The target is a protein of the glyoxalase/bleomycin resistance protein/dioxygenase superfamily from Paenisporosarcina sp. OV554. Its binding site is formed mostly by β-strands, with aromatic and other nonpolar side chains lying among glutamates and lysines.

Target sequence: MVAKKKLNNQSDFQLTNNIAIGVTNYENALKFYETILGMKNVQTMENETKFSISSTTFFIENNSANQVFFEFAVEDFKSAKKLLVENGCVITKEYKDTSVIIADPYGLRFHLFEVKKN

The starting binder is an 81-residue miniprotein: MPRTEEEAEELIERALREYYARVWGDRDVDVEVLEIAARRENGILQIIWADAEVEMSNGRIQYRRFTFRNNRLVGAQRLYV

Structure prediction before any mutation:
């Protein structure tokens, strides 16, 4: 009998090339990222600035805490959220039905959001 | 310059489409304006903010408050539950 192992590919976590950084001193942070780290300012707004460097996009956000967030996209948000929580992750913020902030047990923080299957 | 609520909504949609194209690289968003805060000054609606639900081309939904000054988009903030 051939043992069929079904790969757990139904809820693939896709890392985006976007990183969000919440900062408590917005104007000084913008100067740092642009003039010291050399990121290219794409668009500055009152509470959010888009920078790019190489193939990575950074969103610097005016916020109450300094925190870094990666982004993972999934096709089945409910299942992914349940799996993450069952494996030690904590939901630290909810924005809308298909977007949350996750803190994993090892120090990674990320947005989790739903995308449609292609 | 908008004089009616319909014209204000059209301005908001145009600004949001430009924002998503420029900031998110997405020219195929579906914008639904949910609420508008505006003040009428000399017959012109001066938009203060608008809340919108935006579905991106990959199906991601963003729910944000967009801030305007002099009828130009100047801010975008995530909305909490």
């Amino acid at each position: 009998m051939v043992a069929k192992k079904k790969l757990n590919n139904q809820s693939d976590f896709q890392l985006t090339n976007n990183i969000a950084i919440g900062v408590t001193n917005y104007e000084n942070a913008l100067k740092f990222y642009e003039t010291i780290l050399g990121m290219k300012n794409v668009q500055t707004m009152e509470n959010e600035t888009k920078f790019s460097i190489s193939s990575t996009t950074f969103f610097i956000e005016n916020n109450s805490a300094n925190q870094v967030f990666f982004e993972f996209a999934v096709e089945d948000f409910k299942s992914a959220k349940k799996l993450l929580v069952e494996n030690g992750c904590v939901i630290t913020k909810e924005y809308k039905d298909t977007s949350v902030i996750i803190a994993d047990p090892y120090g990674l923080r990320f947005h989790l959001f739903e995308v449609k299957k292609n | 310059m908008p004089r009616t609520e319909e014209e204000a909504e059209e301005l908001i949609e145009r600004a949001l489409r430009e924002y998503y194209a420029r900031v998110w690289g997405d020219r195929d968003v579906d914008v639904e304006v949910l609420e508008i805060a505006a003040r009428r000054e000399n017959g012109i609606l001066q938009i203060i903010w608008a809340d919108a639900e935006v579905e991106m081309s990959n199906g991601r939904i963003q729910y944000r408050r967009f801030t305007f000054r002099n009828n130009r988009l100047v801010g975008a903030q995530r909305l909490y539950v």

All structures and binding effects here are computed predictions, not experimental findings. Each step edits the parent, meaning the best design so far, and is compared with it. Edited positions always belong to the binder, and the residues they touch belong to the target.

## Step 1: positions 58, 60, 64 and 69

The edits are N to I at position 58, R to F at 60, R to N at 64 and R to Y at 69. Binder N58 touches V115 and makes a backbone hydrogen bond with K116. The three arginines form salt bridges with target E71, E48 and E46, respectively, and R60 also rests against F113.

Relative to the parent, these edits greatly weaken the predicted association, and no reliable pose emerges. Removing three positive partners for the target's glutamates is a plausible cause, though no single edit can be blamed.

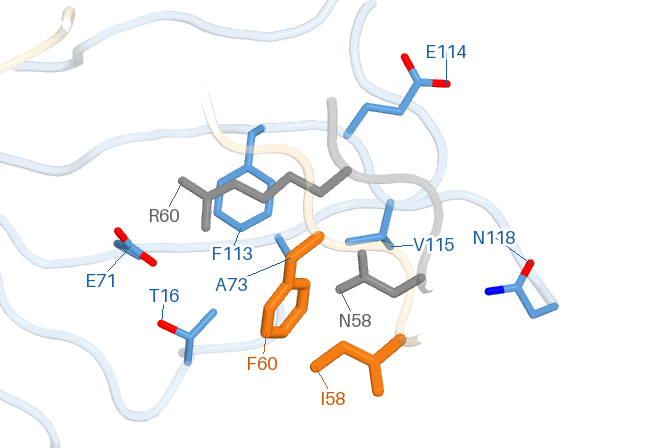
R to F at 60 and N to I at 58 near target E71, F113 and V115, with old side chains gray, new ones orange and target residues blue. These views use one predicted model apiece and draw its polar contacts as dashes; some don't hold up in repeat predictions, and the text doesn't count them.

## Step 2: position 60

The edit is R to Y at position 60, on the third strand, where arginine pairs with target E71 and touches F113.

Predicted affinity declines from the parent, and the binder's placement becomes uncertain. Tyrosine could lie against F113, but it probably leaves E71 without a positive partner.

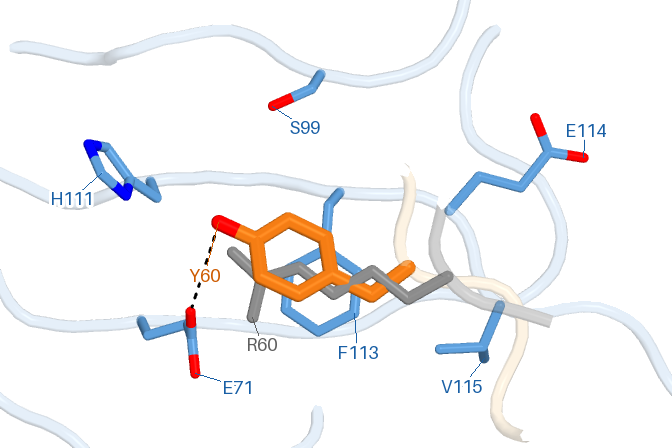
R to Y at 60, with target E71, H111 and F113.

## Step 3: position 79

The edit is L to T at position 79, a loop residue that only grazes target Y95.

It seems that this edit is inconsequential for predicted binding. Threonine grazes Y95 too, and a few contacts elsewhere lapse without evident cost. The position is probably too peripheral to need leucine's nonpolar bulk. The parent is kept.

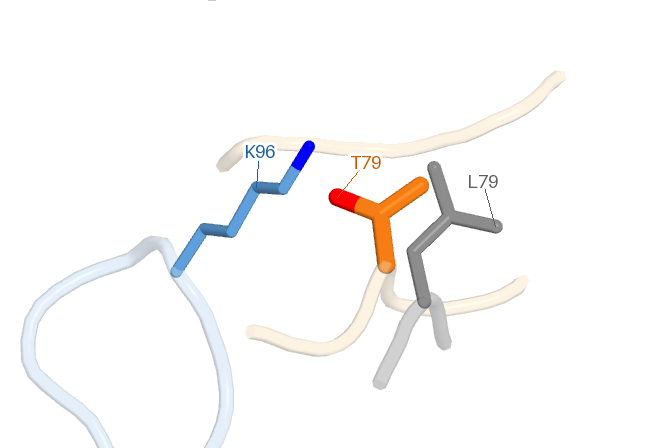
L to T at 79, with target K96.

## Step 4: positions 19, 64, 75 and 79

The edits are Y to V at position 19, R to P at 64, G to K at 75 and L to I at 79. Binder Y19, on the first helix, lies against M45 and hydrogen-bonds to E48, which R64 also engages. G75 brushes M45 and E46, and L79 brushes Y95.

Basically, this set pushes predicted binding sharply downward, leaving no trustworthy pose. Target E48 loses two partners, and proline may also disrupt the third strand.

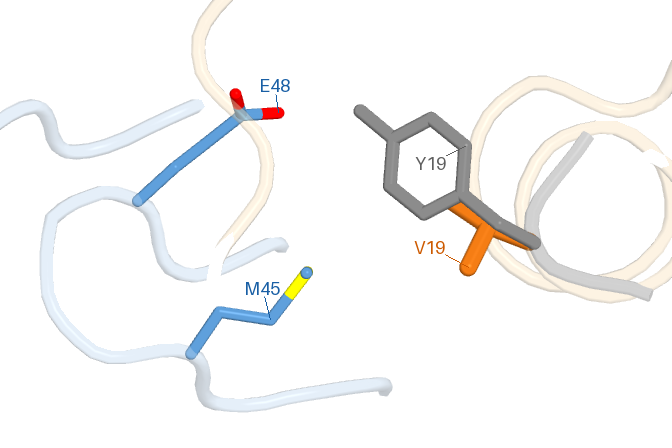
Y to V at 19, overlaid on the parent's pose, with target M45 and E48.

## Step 5: positions 24, 60, 64 and 80

The edits are W to R at position 24, R to Y at 60, R to K at 64 and Y to F at 80. Binder W24 touches F59, R60 engages E71 and F113, R64 pairs with E48, and Y80 touches K93 and Y95.

If these edits are introduced, the predicted verdict is a large improvement, and the variant becomes the parent. The pose shifts. Binder R24 keeps the F59 contact, reaches N18 and takes over the salt bridge with E71. Y60 settles against E71, H111 and F113 and hydrogen-bonds to H111. K64 retains the E48 bridge, while F80 touches only K93.

The same tyrosine was unfavorable alone in step 2. A reasonable inference is that R24 now supplies the charge for E71, freeing position 60 to hold a ring, although no variant isolates that effect.

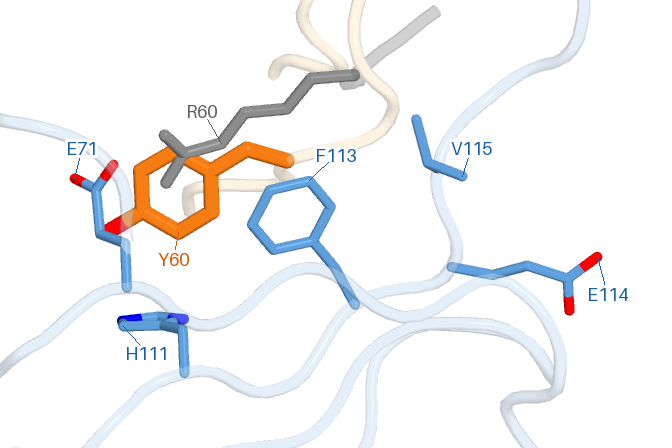
R to Y at 60, with target E71, H111, F113 and V115.

## Step 6: positions 19, 57, 60 and 69

The edits are Y to Q at position 19, S to I at 57, Y to D at 60 and R to Q at 69. Binder Y19 contacts M45 and E48, S57 skims K116, Y60 sits against E71, H111 and F113, and R69 pairs with E46.

The predicted outcome is a steep decline, with no dependable pose. Aspartate at 60 would face the like charge of target E71, and losing two rings and a salt bridge may add to the cost.

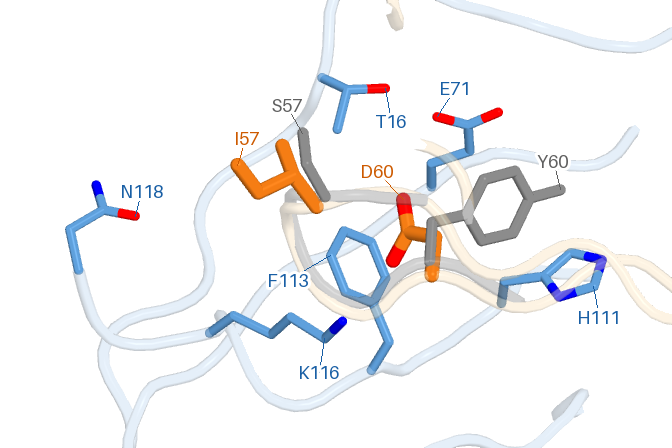
Y to D at 60 and S to I at 57, overlaid on the parent's pose, with target E71, H111, F113 and K116.

## Step 7: positions 23, 53, 60 and 74

The edits are V to N at position 23, E to K at 53, Y to I at 60 and V to F at 74. Binder V23 touches F59 and bonds to K50 through its backbone. E53 lies loosely by Y95 and K96, Y60 hydrogen-bonds to H111, and V74 pairs backbones with E46.

Relative to the parent, the modelled association is much weaker, and the complex is poorly defined. Possible contributors are the polar asparagine beside target F59 and the loss of tyrosine's ring and hydroxyl.

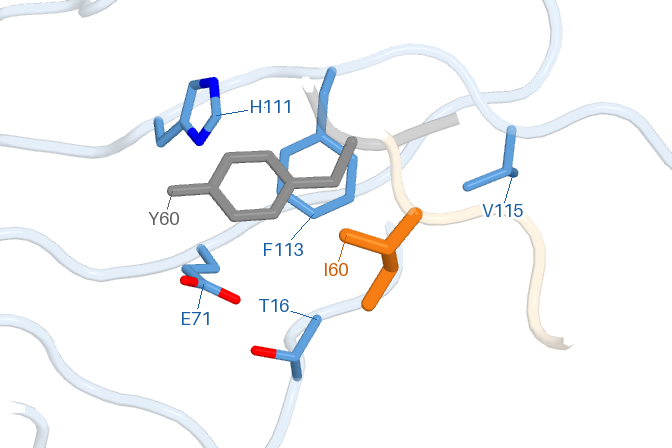
Y to I at 60, with target E71, H111 and F113.

## Step 8: position 22

The edit is R to L at position 22, on the first helix, where arginine lies along target Q43 and hydrogen-bonds to it.

Predicted affinity shows no real departure from the parent, which stays. Leucine still touches Q43, and its backbone bonds to K50. Arginine's charge and side-chain hydrogen bond therefore appear dispensable.

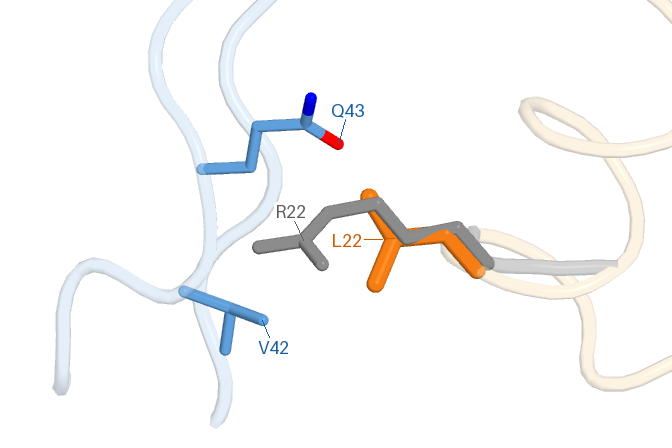
R to L at 22, with target V42 and Q43.

## Step 9: positions 58, 59, 60 and 74

The edits are N to I at position 58, G to S at 59, Y to K at 60 and V to L at 74. Binder N58 touches F113 and pairs backbones with K116, and G59 skirts F113, E114 and K116. Y60 covers E71, H111 and F113, while V74 bonds to the E46 backbone.

It seems that this combination is strongly unfavorable to predicted binding, and no convincing pose remains. Asparagine and glycine often support tight turns, so replacing both may distort the loop leading into position 60, which also loses its ring.

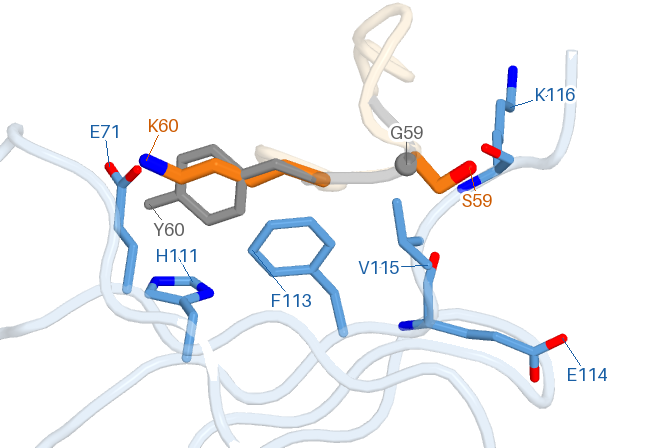
Y to K at 60 and G to S at 59, overlaid on the parent's pose, with target E71, H111, F113 and K116.

## Step 10: positions 53, 55, 60 and 80

The edits are E to H at position 53, E to L at 55, Y to F at 60 and F to L at 80. Binder E53 grazes Y95 and K96, E55 forms salt bridges with K96 and K116, Y60 hydrogen-bonds to H111, and F80 touches K93.

Basically, the edits push computed binding far downward, and the pose is unresolved. Leucine cannot pair with the target's lysines, and phenylalanine lacks the hydroxyl for H111; either loss could matter.

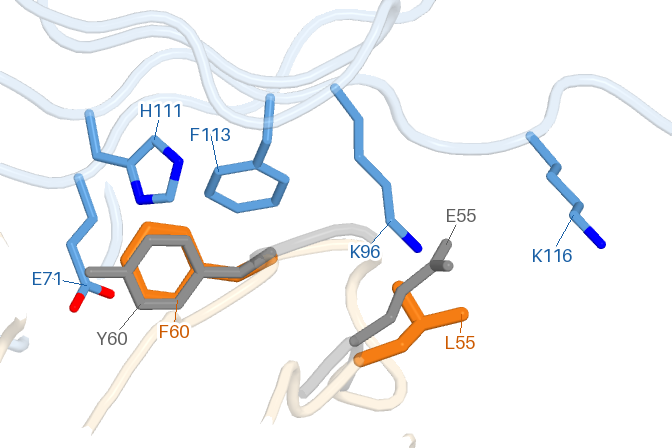
Y to F at 60 and E to L at 55, with target E71, K96, H111 and K116.

## Step 11: position 23

The edit is V to D at position 23, where valine rests against target F59 and its backbone bonds to K50.

If this edit is introduced, the predicted verdict is severe impairment, with no credible pose. Despite the nearby lysine, a short, charged side chain probably pays heavily for shedding water against the ring of F59.

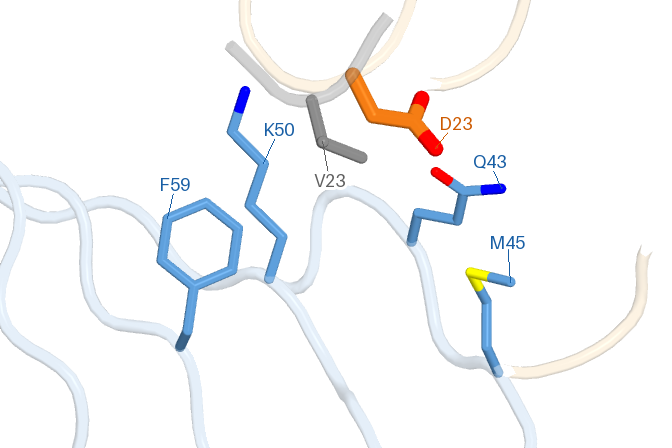
V to D at 23, overlaid on the parent's pose, with target Q43, M45, K50 and F59.

## Step 12: positions 53, 55, 63 and 76

The edits are E to D at position 53, E to R at 55, Y to F at 63 and A to S at 76. Binder E53 brushes Y95 and K96, E55 pairs with K96 and K116, Y63 touches Y95, and A76 bonds to the E46 backbone.

The expected outcome for binding is a large decline, and the binder cannot be placed reliably. Three edits are conservative, so suspicion falls on the charge reversal at 55, beside two target lysines, though it is not tested alone.

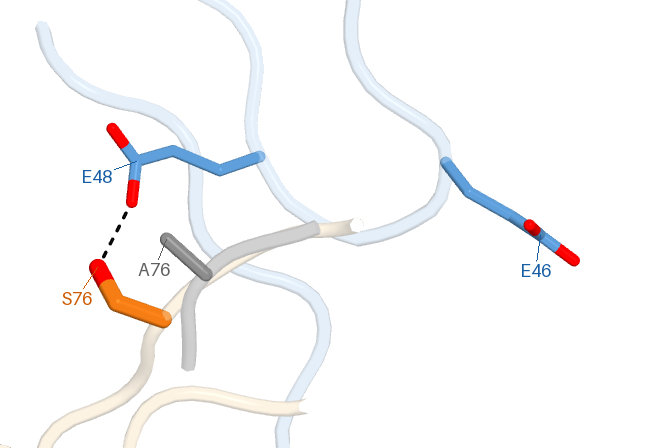
A to S at 76, with target E46 and E48.

## Step 13: positions 19, 59, 61 and 78

The edits are Y to E at position 19, G to L at 59, I to V at 61 and R to Y at 78. Binder Y19 contacts M45 and E48, G59 skirts F113, E114 and K116, and I61 touches Y95 and S99. R78 pairs with target E61, touches F69 and hydrogen-bonds to H111.

Relative to the parent, the predicted association weakens greatly, with no settled pose. Glutamate at 19 may repel target E48, and tyrosine at 78 cannot replace the salt bridge.

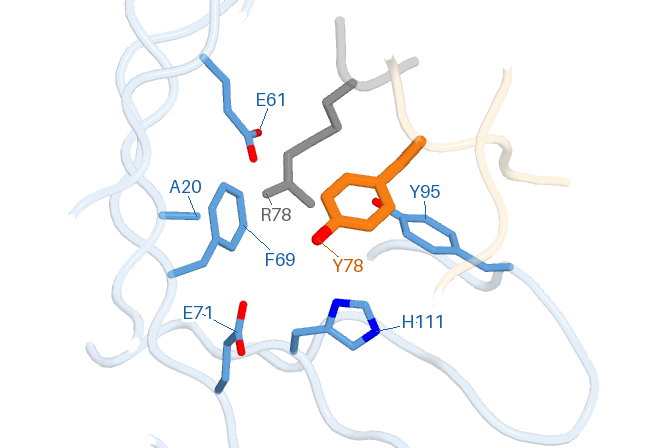
R to Y at 78, with target E61, F69, Y95 and H111.

## Step 14: positions 23, 55, 60 and 64

The edits are V to R at position 23, E to M at 55, Y to W at 60 and K to E at 64. Binder V23 contacts F59 and K50, E55 pairs with K96 and K116, Y60 bonds to H111, and K64 pairs with E48.

Predicted affinity falls far below the parent's, in a shifted pose. Binder R23 stretches across Q43, M45, K50 and F59 and bridges to E48. M55 merely touches K116, W60 trades E71 and H111 for T16, A73 and V115 while keeping F113, and E64 has no lasting contact. The new contacts apparently fail to repay the lost salt bridges and hydrogen bonds.

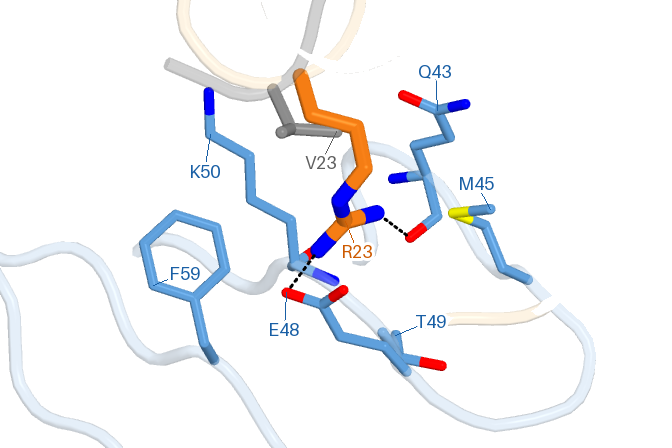
V to R at 23, with target Q43, M45, E48, K50 and F59.

## Step 15: position 63

The edit is Y to D at position 63, on the third strand, where tyrosine leans against target Y95.

It seems that this edit is favorable to predicted binding, and the variant becomes the parent. Aspartate still touches Y95, now hydrogen-bonds to it and adds a salt bridge with K93. Binder E53 also gains contact with Y95. Unlike at position 23, the carboxylate finds two polar partners, which likely explains the gain.

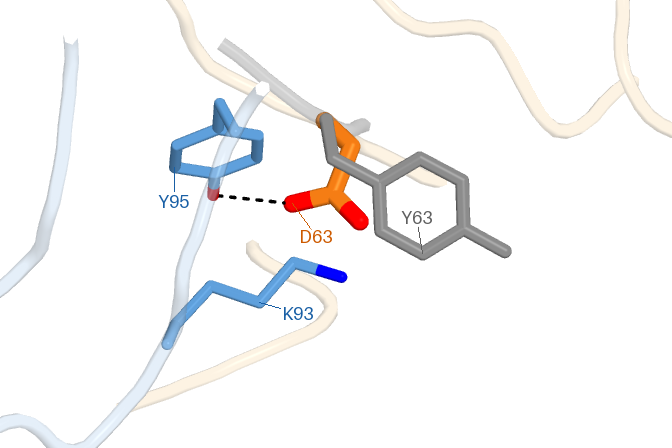
Y to D at 63, with target K93 and Y95.

## Step 16: position 27

The edit is R to P at position 27, a loop residue with no persistent target contact.

Basically, predicted binding goes nowhere, and the parent is kept. Proline makes no lasting contact either, and binder Q77 loses its bond to the N62 backbone at no apparent cost. This loop probably tolerates proline because it lies outside the interface.

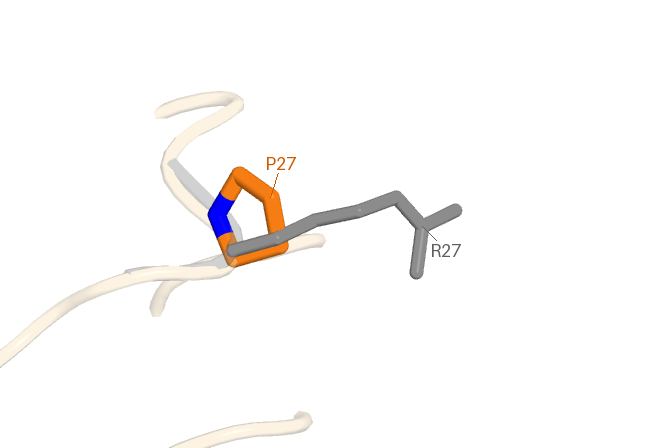
R to P at 27, with no target residue close enough to draw.

## Step 17: position 56

The edit is M to I at position 56, on the second strand, where methionine just brushes target K116.

If this edit is introduced, the predicted verdict is essentially no change, so the parent stays. Isoleucine makes no regular contact, and binder R24 loses touch with N18. Both contacts appear marginal.

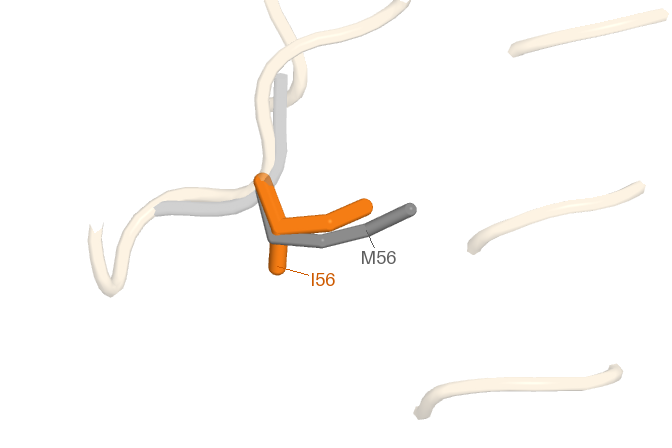
M to I at 56, with no target residue close enough to draw.

## What the target wants

The best design carries W to R at position 24, R to Y at 60, Y to D at 63, R to K at 64 and Y to F at 80. It is predicted to bind far better than the start.

Final sequence: MPRTEEEAEELIERALREYYARVRGDRDVDVEVLEIAARRENGILQIIWADAEVEMSNGYIQDKRFTFRNNRLVGAQRLFV

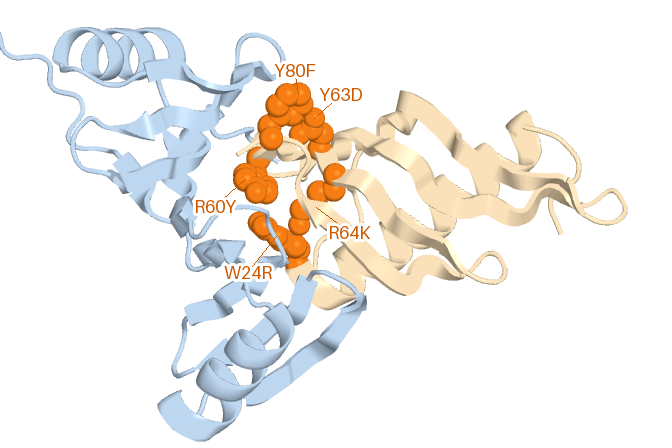
The final complex, with the target pale blue, the binder pale orange and the side chains that differ from the start as orange spheres.

The predictions favor charges matched to each part of the site. Positive side chains at binder positions 24, 64, 69 and 78 meet target E71, E48, E46 and E61, respectively. Acidic ones belong at 55, facing K96 and K116, and at 63, facing K93 and Y95.

Among these charges, the models favor tyrosine at 19 against target M45 and E48, a small nonpolar residue at 23 against F59, and tyrosine at 60 against H111 and F113, apparently provided E71 has another partner. Backbone hydrogen bonds run from binder positions 74 and 76 to E46 and from 58 to K116. Positions 22, 27, 56 and 79 tolerate the substitutions tried, without predicted gain.

The predictions argue most directly against aspartate at 23 and against leaving target E71 unpaired. They also discourage removing or reversing the other paired charges, or replacing Y19 or Y60, though that evidence comes from edits made in groups.